Client: The target is the addiction module toxin RelE, from Bacillota: MKIKSTPSFKRELKQLAKKHYPINLLNDCLKAIANNDKPTLQKIKGHALTGKWKGYREFHPNRISSNKNQYDGWIVIYKFEENQLILVLVATGNHSILNK

The starting minibinder is: SKQIRRIRSLLKKLIKTLAKKYGKDHISVLYAMIILRALPKGEELTFRRLLEILNNIIKGDKDDPIIVSQAKRVRRATKKAIRKNFGKVDDND

The two are predicted to dock like this:
Amino acid sequence: MKIKSTPSFKRELKQLAKKHYPINLLNDCLKAIANNDKPTLQKIKGHALTGKWKGYREFHPNRISSNKNQYDGWIVIYKFEENQLILVLVATGNHSILNK
Amino acid sequence: SKQIRRIRSLLKKLIKTLAKKYGKDHISVLYAMIILRALPKGEELTFRRLLEILNNIIKGDKDDPIIVSQAKRVRRATKKAIRKNFGKVDDND
Repeated sequence: MKIKSTPSFKRELKQLAKKHYPINLLNDCLKAIANNDKPTLQKIKGHALTGKWKGYREFHPNRISSNKNQYDGWIVIYKFEENQLILVLVATGNHSILNK
Repeated sequence: SKQIRRIRSLLKKLIKTLAKKYGKDHISVLYAMIILRALPKGEELTFRRLLEILNNIIKGDKDDPIIVSQAKRVRRATKKAIRKNFGKVDDND
């Protein structure tokens, strides 16, 4: 499975990294998505979005660590393309990014 | 600083190798590039985040001796800088 990132995701990831968000948690999350690791996907609350975000999915990276902290509101928005051959990272930040 | 320049030089080589293998959109490449640009500020947490990146790479690419060697070189230089500027580093892998 190939991973692509949008310009929006890259800018937002840079902002989170400047705030010292634990970006490395994404590696295990993305592996779980690629391998359809259902226990891990449930742990990070991976689910389909609705409304204007229909066709997109989200997950919560901080939940992979099981530590409750200031990063619990952090989400990643993604979608699949090419019949699940491509995972596209669309946006990341707090839940307020869903209102854009 | 001379330590930061050494770390950045080694990290640039690792990033080039990772990007060639995984593509520029891979999380490890994106995050390592961000850390590369942040290192001159000298913040302790930047160095500790770099250690986390390197440990993940070494574990995840354990069967790639070029990547592991490059990552270990960055890790050694980073641990040295942390010890000099911020105190003792945990020596556990």

Consultant: All structures and outcomes here are computed predictions, with no experimental measurement behind them.

Client: The first trial is Y31Q, in the binder's second helix, where the tyrosine rests against target A17, I23 and N24. How does it fare?

Consultant: It is far inferior to the start by the score, and no reliable pose emerges. Glutamine probably cannot replace the broad ring covering that partly nonpolar patch. The start remains the running best.

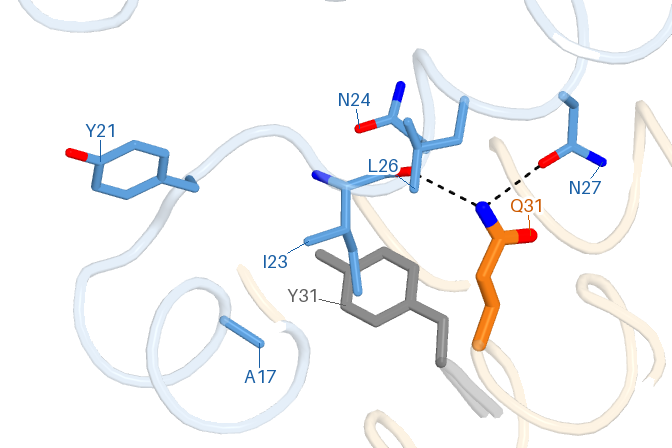
Binder Y31Q near target A17, I23 and N24, with the old side chain gray, the new one orange and target residues blue. Throughout, dashed lines are the polar contacts of just the one model drawn; a bond that most other predictions lack is treated as absent in the text.

Client: In the same helix, binder L30 touches target K10 and L13. What does L30W do?

Consultant: By the score, it is inferior to the running best. Tryptophan meets target L13 and K14, and contacts appear elsewhere, but binder D25 loses its hold on target K4 and S5. The larger ring may nudge the binder out of register.

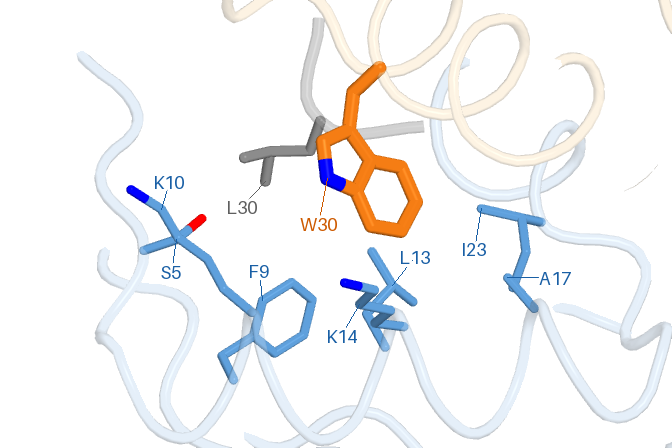
Binder L30W beside target K10, L13 and K14.

Client: What about L45T, in the third helix, where the leucine lies against target H20?

Consultant: The score puts it about level with the running best, so leucine stays. Threonine still touches H20, which suggests that a smaller side chain can maintain this contact.

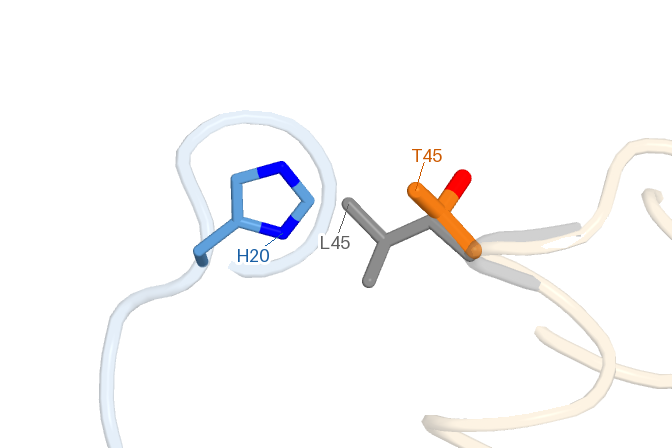
Binder L45T at target H20, with the old binder laid onto the new pose.

Client: Binder D25, in a loop, touches target K4 and S5, hydrogen bonds to the S5 backbone and forms a salt bridge with K10. What happens with D25Y?

Consultant: That variant is far inferior by the score and cannot be placed on the target with confidence. Tyrosine removes the negative charge and adds bulk, and either could disrupt this polar site.

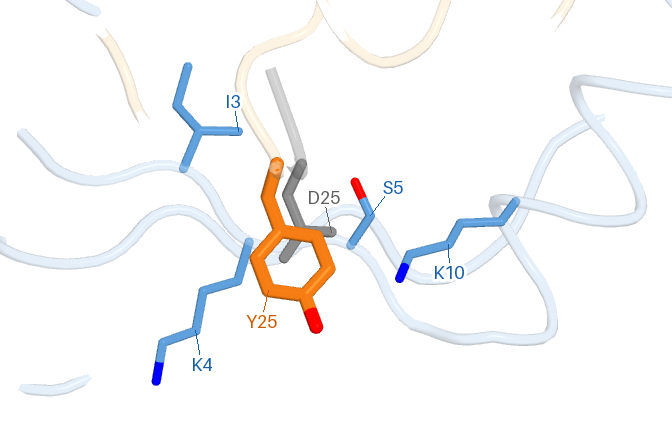
Binder D25Y near target K4, S5 and K10.

Client: How about I34V? This isoleucine in the second helix contacts target L13, K14 and A17.

Consultant: The substitution leaves the design inferior by the score. Valine keeps K14 and A17, but both it and binder L30 lose target L13, and binder D25 loses target S5. Isoleucine's extra carbon seems to help complete the hydrophobic packing.

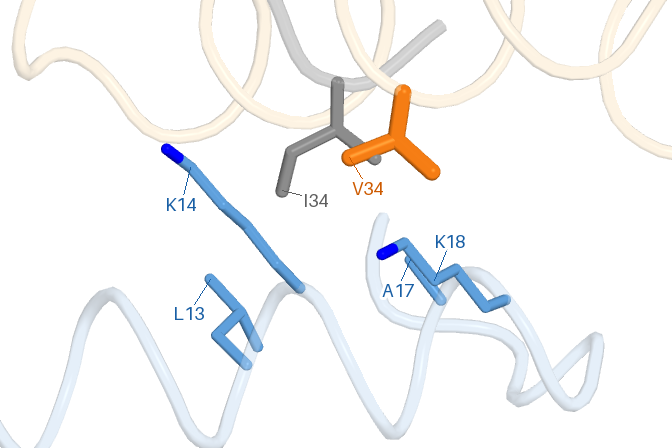
Binder I34V facing target L13, K14 and A17.

Client: And L30P, replacing the leucine that sits against target K10 and L13?

Consultant: It is far inferior to the running best by the score. The pose shifts, placing proline against target R57 and F80, while binder D25 and Y31 lose contacts. Proline lacks the backbone hydrogen a helix needs and probably distorts this one.

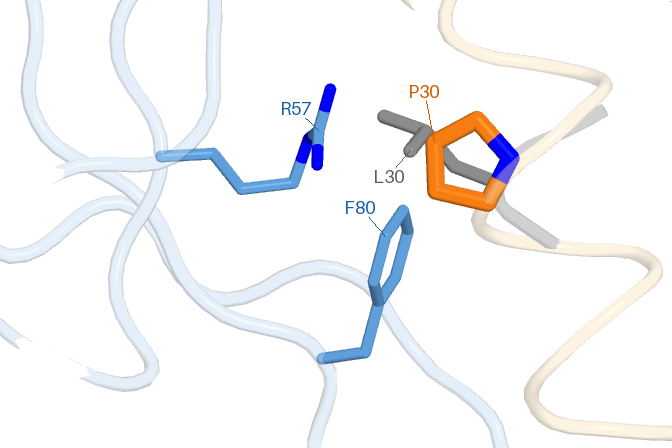
Binder L30P with target R57 and F80, the old binder laid onto the new pose.

Client: Binder I27, also in the second helix, nestles among target F9, L26, N27 and L30. What comes of I27F?

Consultant: The result is far inferior by the score, with no dependable pose. Both side chains are hydrophobic, so the likely problem is shape: a rigid ring may not fit where the branched isoleucine does.

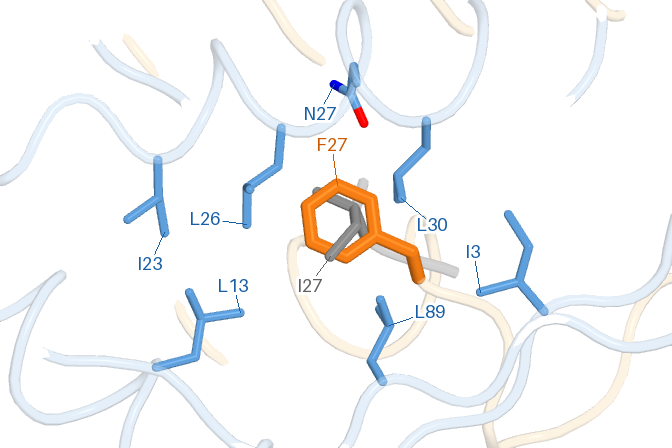
Binder I27F among target L13, L26, N27 and L30.

Client: What does D25L do, in place of the aspartate that engages target K4, S5 and K10?

Consultant: By the score it is far inferior, and its placement is uncertain. Leucine branches much as aspartate does, but its side chain offers neither charge nor hydrogen bonds, which probably explains the drop.

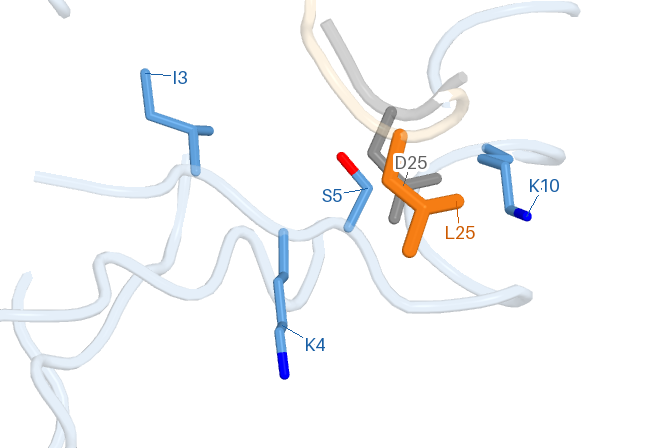
Binder D25L near target K4, S5 and K10.

Client: Binder A38, in the second helix, has no consistent contact with the target. How does A38E compare?

Consultant: It is superior by the score and becomes the running best. Glutamate reaches target K18, although binder D25 loses its hydrogen bond to the target S5 backbone. A negative charge plausibly suits this lysine-rich helix of the target, but no salt bridge is evident.

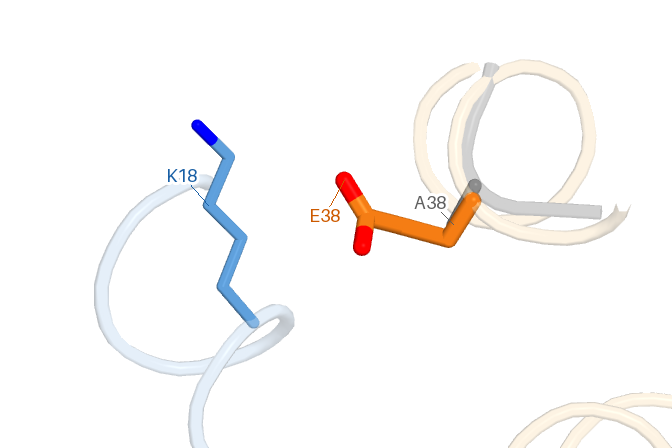
Binder A38E beside target K18.

Client: With A38E carried forward, what about L45Y, at the leucine touching target H20?

Consultant: This design is superior by the score and takes over as the running best. Tyrosine keeps the H20 contact, binder D25 regains its bond to target S5, and binder E52 hydrogen bonds to target N24. Meanwhile, binder Y31, E38 and E43 lose their links to target A17, K18 and H20, respectively. An aromatic ring may suit the histidine better than leucine or threonine, though so many changes blur the cause.

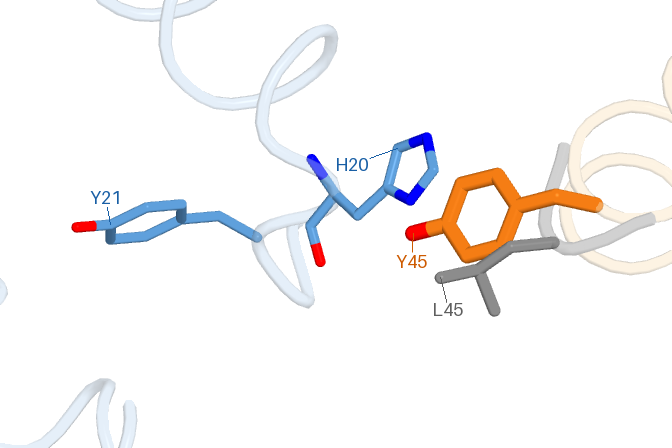
Binder L45Y beside target H20 and Y21.

Client: On that design, what does D25E do? The aspartate touches target K4, bonds to S5 and pairs with K10.

Consultant: It comes out far inferior by the score. Glutamate keeps all those interactions, and only the bond from binder E52 to target N24 disappears. The contacts do not explain so large a fall, although the longer side chain might strain the loop.

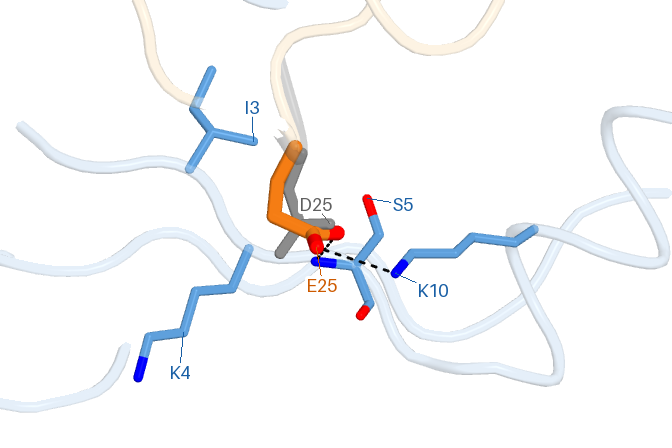
Binder D25E facing target K4, S5 and K10.

Client: And D25T, at the same aspartate against target K4, S5 and K10?

Consultant: Threonine is far inferior by the score and yields no trustworthy pose. Being small and polar is apparently not enough without the charge to pair with K10.

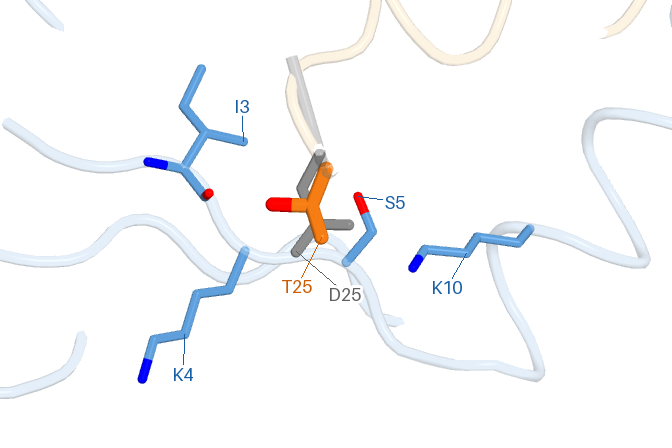
Binder D25T near target K4, S5 and K10, with the variant laid onto the earlier design's pose.

Client: Binder I53, in the third helix, only grazes target N24. How does I53L fare?

Consultant: It is far superior by the score, so it joins A38E and L45Y in the running best. Leucine also just brushes N24, but the backbone of binder R49 now hydrogen bonds to that residue. Leucine's shape and greater preference for helices may seat the third helix better.

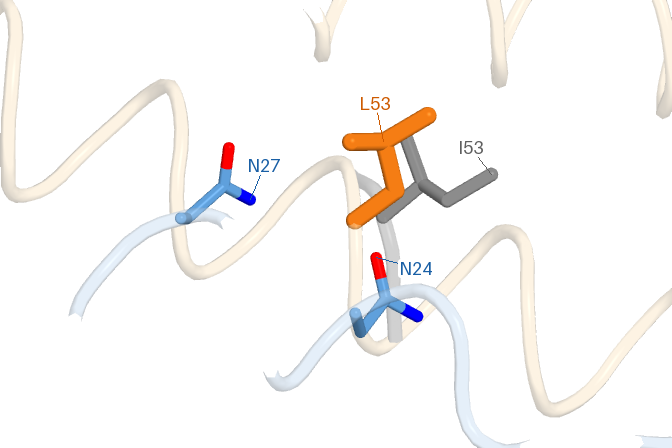
Binder I53L near target N24 and N27.

Client: What about L53V, given that leucine's light contact with target N24?

Consultant: Valine is inferior by the score, so leucine stays. It remains at the fringe of N24, while the hydrogen bonds from binder R49 to target N24 and from binder Y45 to the target H20 backbone are lost. Like isoleucine, valine branches next to the backbone, which may position this helix less well.

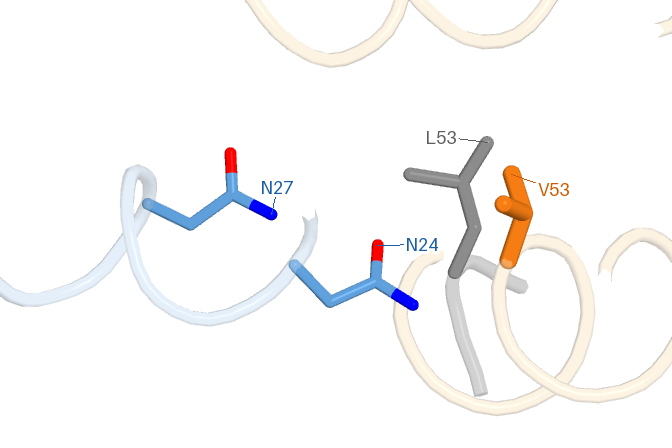
Binder L53V near target N24 and N27.

Client: And L53K, replacing that same leucine at the edge of target N24?

Consultant: By the score, it is inferior to the running best. Lysine makes fuller contact with N24, so touching the target more is not sufficient. This position may chiefly need a nonpolar side chain that supports the binder's own fold.

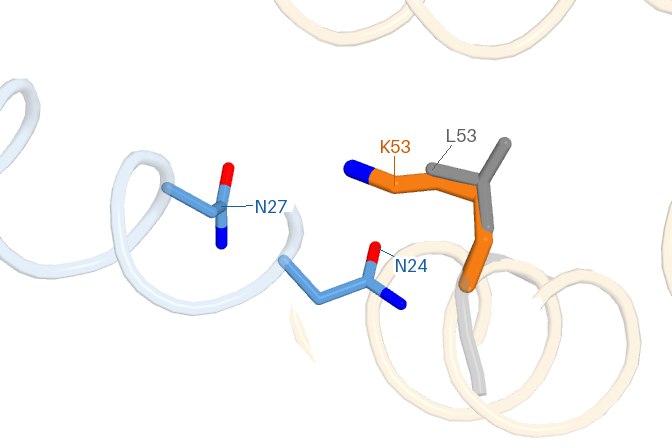
Binder L53K near target N24 and N27.

Client: In the running best, binder D25 touches target K4 and S5, pairs with K10, and bonds to S5 through its own backbone as well. What does D25L do in this setting?

Consultant: It is far inferior by the score, and no convincing pose is found. The substitutions carried forward apparently cannot compensate for losing the aspartate.

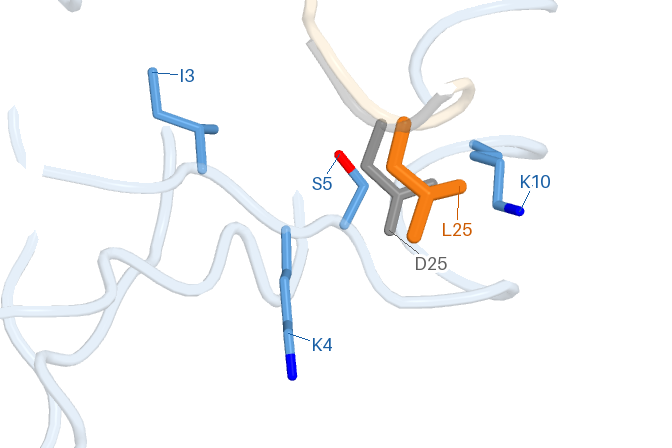
Binder D25L beside target K4, S5 and K10.

Client: Which design is best overall?

Consultant: The one carrying A38E, L45Y and I53L, which is far superior to the start by the score and has a confidently predicted interface. Its sequence is: SKQIRRIRSLLKKLIKTLAKKYGKDHISVLYAMIILRELPKGEEYTFRRLLELLNNIIKGDKDDPIIVSQAKRVRRATKKAIRKNFGKVDDND

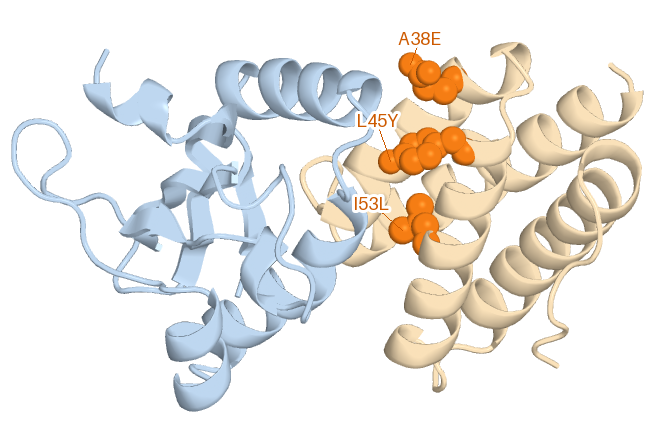
The whole final complex, with the target pale blue, the binder pale orange and the side chains that differ from the start as orange spheres.

Client: What does this target want from a binder?

Consultant: The predictions favor aspartate at binder position 25, facing target S5 and K10, where both charge and length appear to matter. In the second helix, they favor the medium-sized hydrophobic residues I27, L30 and I34 around target L13 and its neighbors, with the ring of binder Y31 over target I23 and N24. Glutamate is preferred to alanine at binder position 38, although its contact with target K18 does not persist.

In the third helix, they favor tyrosine at 45 against target H20 and leucine at 53, with binder E52 and the R49 backbone hydrogen bonding to target N24. For predicted binding, avoid replacing binder D25, putting large rings at 27 or 30, placing proline at 30, trading the ring at 31 for glutamine, shortening 34, or using lysine or a side chain that branches next to the backbone at 53.